The target was a DUF2507 domain-containing protein from Bacillales, possibly a single domain of it. The site lay across a stretch of beta strands and a neighbouring helical segment, and the binder was a 116-residue nanobody.

Target sequence: MSTTNTQNFPLFGYELIRDHVLSSVLGKNEEDILYWCGKELARKFPLYSMEEAVSFFQEAGWGELSIEKQSKDETFYTLTGDPEAMQFDKRCFRLESGFLAAQQEKISGFLTECYDEKKAKRGLVRFHVKWDLKDKL

Starting nanobody: QVQLVESGGGLVQPRGSLRLSCAASGFTSDIYAWSWYRQAPGKEREMVSTILVNRPYTNYSDSVKGRFTISRDNAKNTVYLHMNSLKPEDTAVYYCNAESNYDSPWGQGTQVTVSS

Co-folded model of the target and the binder:
Amino acid sequence: MSTTNTQNFPLFGYELIRDHVLSSVLGKNEEDILYWCGKELARKFPLYSMEEAVSFFQEAGWGELSIEKQSKDETFYTLTGDPEAMQFDKRCFRLESGFLAAQQEKISGFLTECYDEKKAKRGLVRFHVKWDLKDKL
Amino acid sequence: QVQLVESGGGLVQPRGSLRLSCAASGFTSDIYAWSWYRQAPGKEREMVSTILVNRPYTNYSDSVKGRFTISRDNAKNTVYLHMNSLKPEDTAVYYCNAESNYDSPWGQGTQVTVSS
Repeated sequence: MSTTNTQNFPLFGYELIRDHVLSSVLGKNEEDILYWCGKELARKFPLYSMEEAVSFFQEAGWGELSIEKQSKDETFYTLTGDPEAMQFDKRCFRLESGFLAAQQEKISGFLTECYDEKKAKRGLVRFHVKWDLKDKL
Repeated sequence: QVQLVESGGGLVQPRGSLRLSCAASGFTSDIYAWSWYRQAPGKEREMVSTILVNRPYTNYSDSVKGRFTISRDNAKNTVYLHMNSLKPEDTAVYYCNAESNYDSPWGQGTQVTVSS
């Protein structure tokens, strides 16, 4: 979370754009297009390390991200936050998945994908970022 | 294999307290979250509380918020549920669940009965 200024933005306004306008416009293509959009955001806002994703998620209002396990070819994350702000039951988290995949790919140099699993009853989303050590960019 | 063993259930009077424990054995290094669920006769299993292993995040269902407290001891691979101000509606079999990267095992359950 930013330490210099916490600006109040109506949660409903964000929800209108993120969960209603985008869903209506993208329709059946929402998951695929948001994944691509997340990758585009990663290109515009490149990180130097995946640890920086924690701060980025807070600043973007995407929630509290934690790096849980890192291996040579995969990393697991958990995402939590205020349920009212996160909309775990409704929101498509492919945007965040694409962002994480593209950042990891740039940093590691290997072809990377990210999968999300919503654990809505528990109030969290699990991200699984996986890259193939044989598919160097 | 991960095995989970719940304990601490029993018969208690209304407004009483109980402390449930759940200990994991086997390959526990990938556990990232613990949950307590409960199932009353004729009802579906429902989430009671969740706690993350690597940071201080907890989540409670509205029905138990303010009365129940989840806690953990990572060194012992154990999760606890402190239940206060118990009501007859809390009567159920309580199950613990460990969420890991590749597996999500359940315990066999412990009965909590709050007599009216």

Numbering runs sequentially along each chain, with no antibody scheme. All structures and effects here were computed: each verdict came from a model's assessment of the interface, with nothing measured in an assay.

In the starting complex, the nanobody's S35, Y37, T50, N59, N97 and E99 gathered around the target's R122. Its Y32, R55, Y57 and Y102 lay against the strands, and its D30 paired with target K69. Each variant was made from, and compared with, the best nanobody so far, called the parent sequence.

The first variant combined Y57→K, E99→D and Y102→N, and it ranked worse. In the parent, Y57 had rested on target T80, E99 had formed salt bridges with target K119 and R122, and Y102 had touched target E74 and F76. The variant could not be placed reliably. Losing the aromatic rings or shortening the acid may have been responsible.

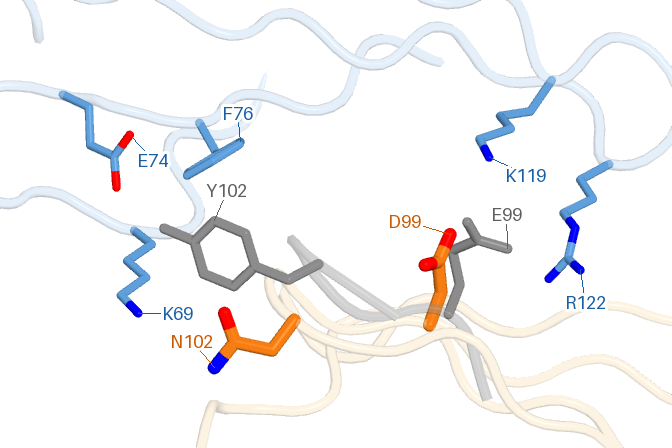
E99→D and Y102→N, overlaid on the parent's pose near target E74, F76, K119 and R122, with old side chains gray, new ones orange and target residues blue. Here and below, any dashes link polar atoms that lie close in one sampled model; the text counts only contacts that most of the models share.

Y57→W on its own was predicted to improve binding greatly. The tyrosine, in CDR2, had touched target T80 and hydrogen-bonded to the backbone of G123. Tryptophan gave up that bond but spread across target T80, G123 and L124, suggesting that this patch rewarded a broad, flat ring more than a hydroxyl. Nearby, the binder's R55 gained a hydrogen bond to target T78 and stopped packing against E64. This variant became the parent sequence.

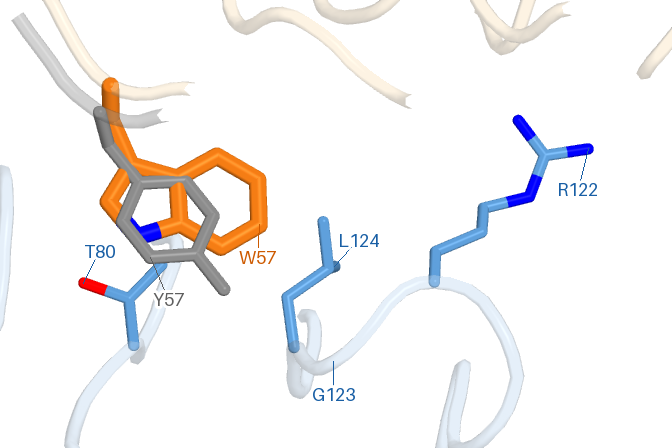
Y57→W beside target T80, R122, G123 and L124.

N54→L, also in CDR2, was a predicted loss. The asparagine had only grazed target E68 in this parent, whereas leucine pressed against it. The closer contact probably did not pay because it set a greasy side chain against a carboxylate, which prefers water or a polar partner.

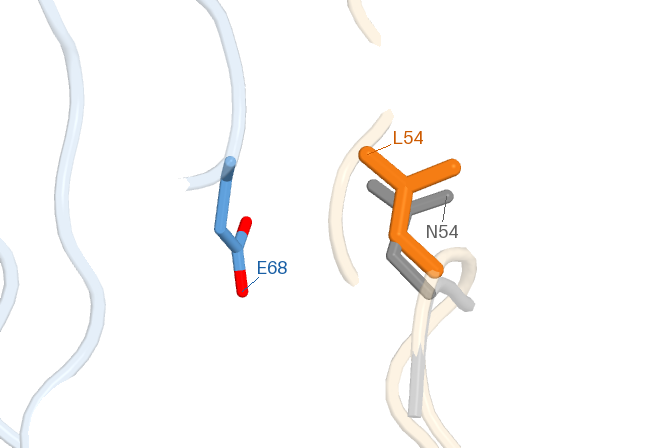
N54→L next to target E68.

Together, S35→R, N59→G and Y102→I ranked far worse. The binder's S35 had hydrogen-bonded to target R122, N59 to that residue's backbone, and Y102 to target E74. No dependable complex emerged to show the new contacts. An arginine at position 35 would plausibly crowd and repel the target's own arginine, though the other mutations also removed hydrogen-bonding groups.

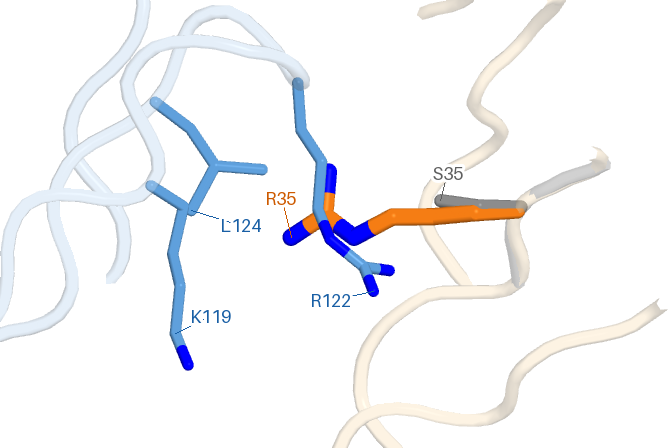
S35→R, superimposed on the parent's pose, with target K119, R122 and L124.

The single mutation E99→A was predicted to impair binding severely. This CDR3 glutamate had lain against target K119 and R122 and paired with their positive charges. Alanine offers neither charge nor reach, and the model no longer settled on a binding position, which pointed to the acid as an anchor.

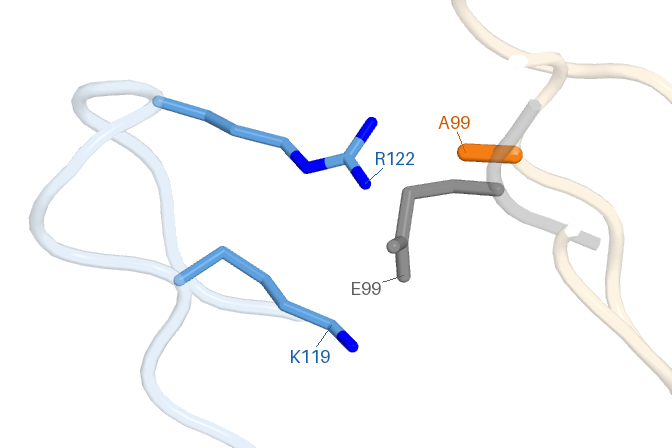
E99→A with target K119 and R122.

A variant carrying D30→R, N101→P and Y102→S was a large predicted loss. D30 had formed a salt bridge with target K69, while N101 and Y102 had both touched target F76 and hydrogen-bonded to R126 and E74, respectively. The new arrangement was uncertain. Reversing a charge beside a lysine, constraining CDR3 with proline and removing a ring could each have contributed.

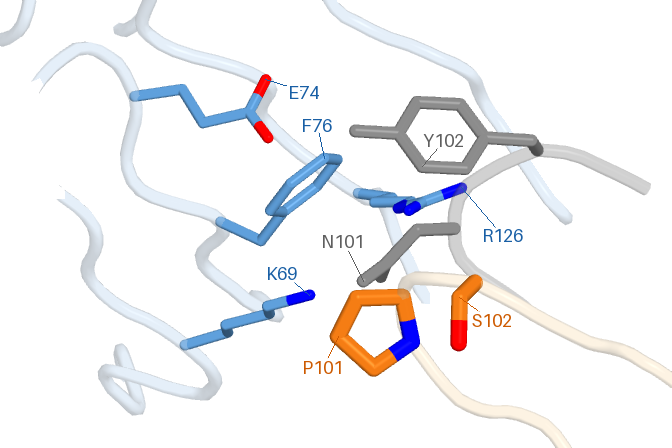
N101→P and Y102→S near target K69, E74, F76 and R126.

E99→I ranked far worse than the parent. Isoleucine has more bulk to offer than alanine, but it cannot replace the salt bridges to target K119 and R122, and again there was no convincing docking. Hydrophobic bulk was apparently no substitute for a negative charge here.

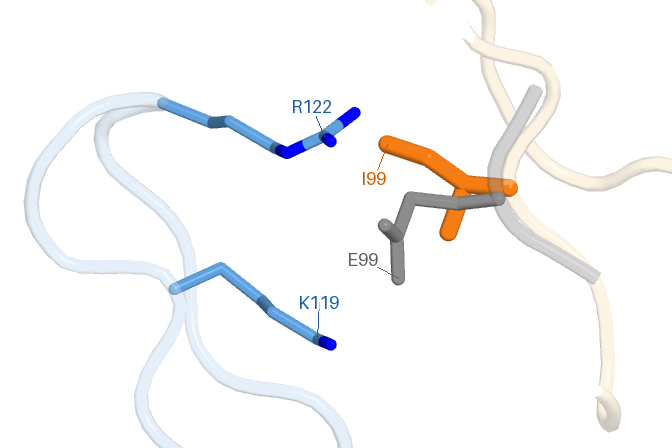
E99→I, overlaid on the parent's pose, facing target K119 and R122.

The combination of Y32→F, N54→G and Y102→R was predicted to be harmless, ranking about level with the parent. Phenylalanine kept the tyrosine's packing against target T78 and R126, and glycine, like asparagine, hardly met target E68. R102 found no lasting partner, so that position's contacts with target E74 and F76 disappeared, while the binder's R55 gained a salt bridge to E68. The Y32 hydroxyl and Y102 ring therefore looked dispensable, although the new bridge may have masked a cost. The parent stayed unchanged.

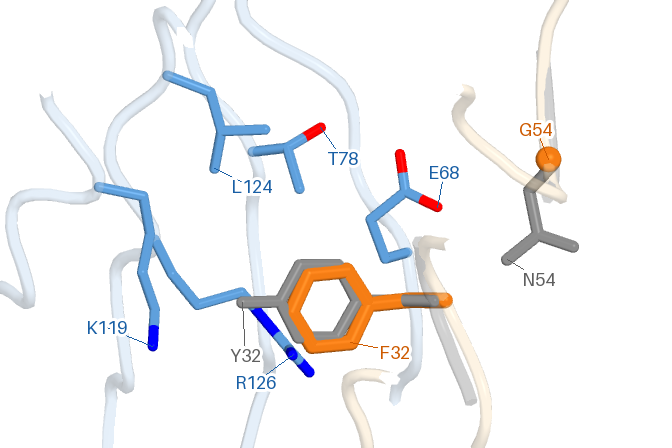
Y32→F and N54→G with target E68, T78 and R126.

T50→Y, N59→Q and E99→Q were jointly predicted to be very harmful. All the original residues had engaged target R122: T50 by packing, N59 through a hydrogen bond to its backbone, and E99 through a salt bridge. The variant gave no trustworthy structure of the complex. Neutralizing position 99 fitted the earlier losses, but larger side chains at 50 and 59 might also have crowded the arginine.

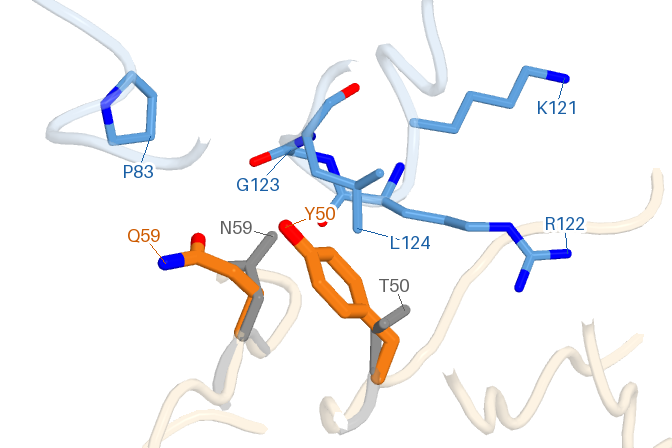
N59→Q and T50→Y, placed on the parent's pose, around target K121, R122, G123 and L124.

With D30→M, Y32→R and T50→F, the nanobody ranked far worse. These mutations removed the acid facing target K69, put a positive charge where a ring had lain on target R126, and enlarged a small residue touching target R122. Any of them could have hurt, and the modelled complex was too uncertain to tell which.

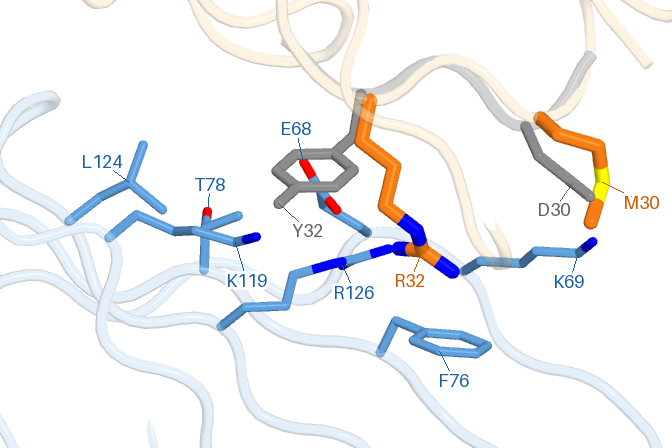
Y32→R and D30→M, overlaid on the parent's pose, near target K69, T78 and R126.

Next came Y32→W, A33→E and S35→D, all in CDR1, for a predicted gain. Tryptophan kept the contact with target R126 and traded T78 for E68, K69 and F76. A33 had had no steady partner, but glutamate formed salt bridges with target R122 and R126. Aspartate turned position 35's hydrogen bond to R122 into a salt bridge.

The surroundings shifted too. Among other changes, the binder's L52 came to rest on target T78, while its N97 lost a hydrogen bond to R122 and its E99 lost the bridge to K119. A wider ring and more negative charge plausibly suited this basic surface, though no one mutation could be credited. All three passed into the new parent sequence.

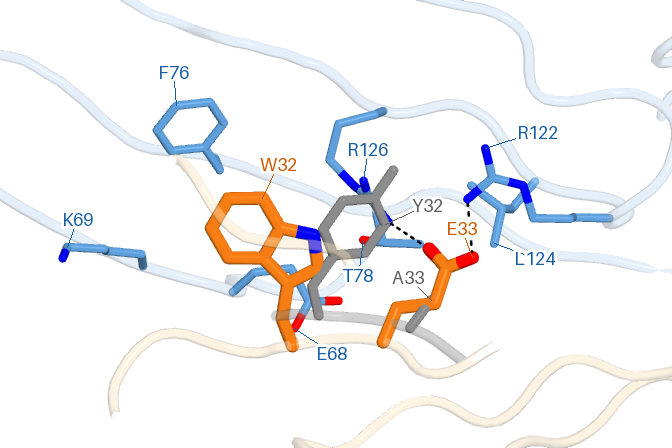
Y32→W and A33→E among target E68, K69, F76, R122 and R126.

E33→L, L52→N and N101→I were predicted to impair binding sharply. Leucine could not keep the newly made bridges to target R122 and R126, and the other mutations altered residues lying against target T78 and F76. The missing acid was a reasonable suspect, but the variant had no reliable placement and did not isolate that change.

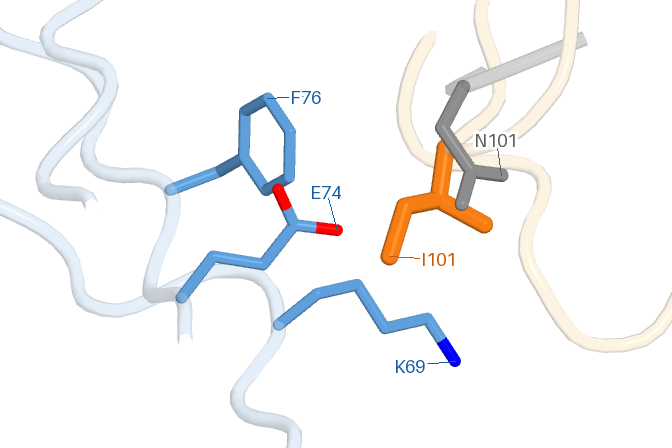
N101→I beside target K69, E74 and F76.

Combining N54→G, W57→Q and E99→F brought a large predicted loss. In this parent, N54 had hydrogen-bonded to target E68, W57 had covered target T80, G123 and L124, and E99 had paired with target R122. How the variant would sit was unresolved. Since glycine at 54 had appeared in a harmless combination, losing the tryptophan or the acid seemed the likelier cause.

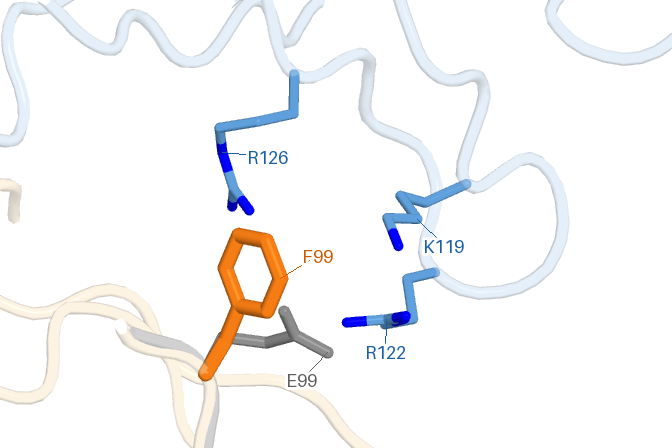
E99→F, superimposed on the parent's pose, with target K119, R122 and R126.

The variant with D35→S, T50→Q and W57→N ranked far worse. Here the nanobody docked differently. Position 35, formerly paired with target R122, had no stable contact. Q50 met target Y48 instead of R122, and N57 left the tryptophan's patch for target Y48 and E52. The move suggested that the mutations together had undermined the original interface.

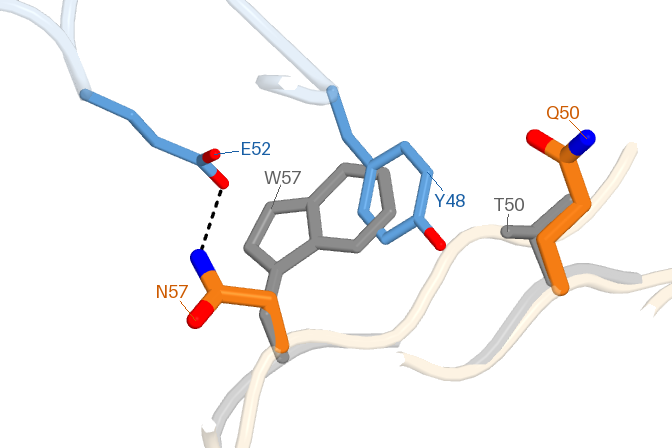
W57→N and T50→Q near target Y48 and E52, with the parent laid onto the variant's pose.

E99→D alone was predicted to be very harmful. Yet the shorter acid kept the salt bridge to target R122 and added one to K119, so its own contacts did not explain the result. The visible losses were elsewhere: the binder's D30 stopped packing against target K69, and its R55 lost both packing and a salt bridge with target E64. Shortening the side chain may have shifted how this parent sat.

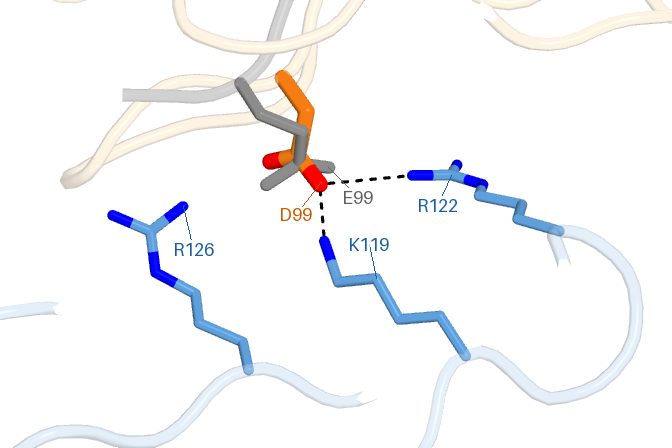
E99→D with target K119, R122 and R126.

D35→S, R55→I and E99→D together gave a large predicted gain. S35 hydrogen-bonded to target R122 in place of the aspartate's salt bridge. R55 had made a largely polar network with target E64, S66, T78 and T80, whereas the compact isoleucine lay against S66, E68 and T78. D99 now paired with target K119 and R126 instead of R122. The binder's E33 also reached K119 and its N97 regained the bond to R122, although its D30 lost packing on K69 and its N54 lost a hydrogen bond to E68.

Since E99→D alone had ranked far worse on the same parent, D35→S, R55→I or both must have made the difference. Perhaps serine eased the crowding of acids around target R122, or isoleucine freed CDR2 from needing to reach target E64. All three mutations were kept.

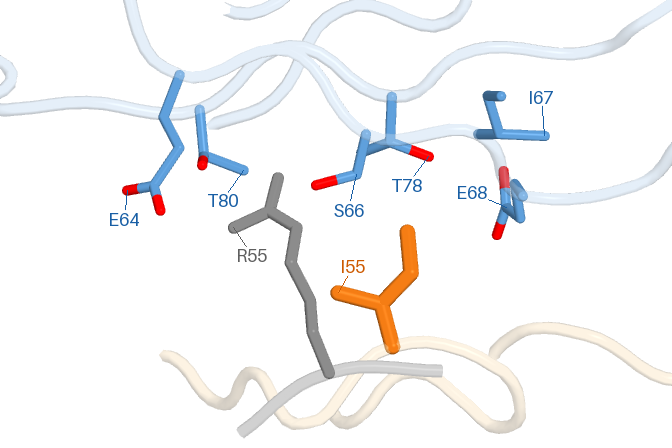
R55→I against target E64, S66, E68, T78 and T80.

That variant was the best overall, ranking far better than the start, with a confidently predicted interface. It carried Y32→W, A33→E, R55→I, Y57→W and E99→D, with position 35 back at serine.

Final nanobody: QVQLVESGGGLVQPRGSLRLSCAASGFTSDIWEWSWYRQAPGKEREMVSTILVNIPWTNYSDSVKGRFTISRDNAKNTVYLHMNSLKPEDTAVYYCNADSNYDSPWGQGTQVTVSS

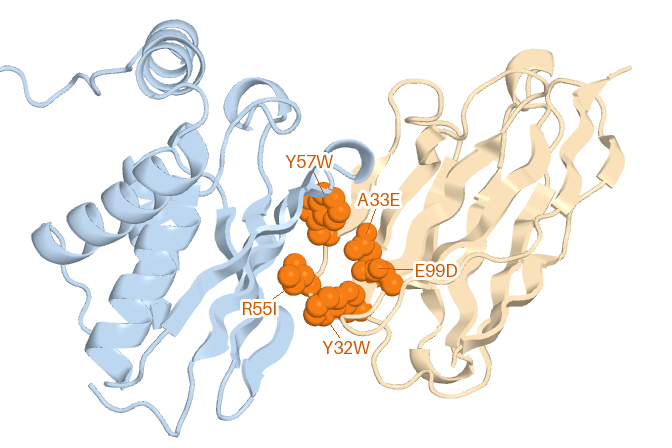
The whole final complex, with the target pale blue, the binder pale orange and side chains that differ from the start as orange spheres.

Against this target, the predictions favored a binder that met the basic cluster of K119, R122 and R126 with well-placed acids, at binder positions 33 and 99. Every variant that removed either acid ranked far worse, while the preferred length at 99 depended on the rest of the sequence. Around target R122, the best design supplied hydrogen bonds from S35, Y37, N59 and N97, and packing from M47 and T50.

On and beside the strands, the predictions favored broad packing surfaces. Tryptophan at binder position 57 had the clearest support, as the only gain from a single mutation. Tryptophan at 32 and isoleucine at 55 belonged to favorable combinations, and the binder's D30 kept its pairing with target K69, while position 102 seemed to matter less.

The predictions disfavored uncharged residues at binder position 99 and leucine at 54, next to target E68. On the weaker evidence of combined mutations, they also argued against larger residues at 50, losing the ring at 57, and arginine at 30, 32 or 35, where it would face the target's own positive charges.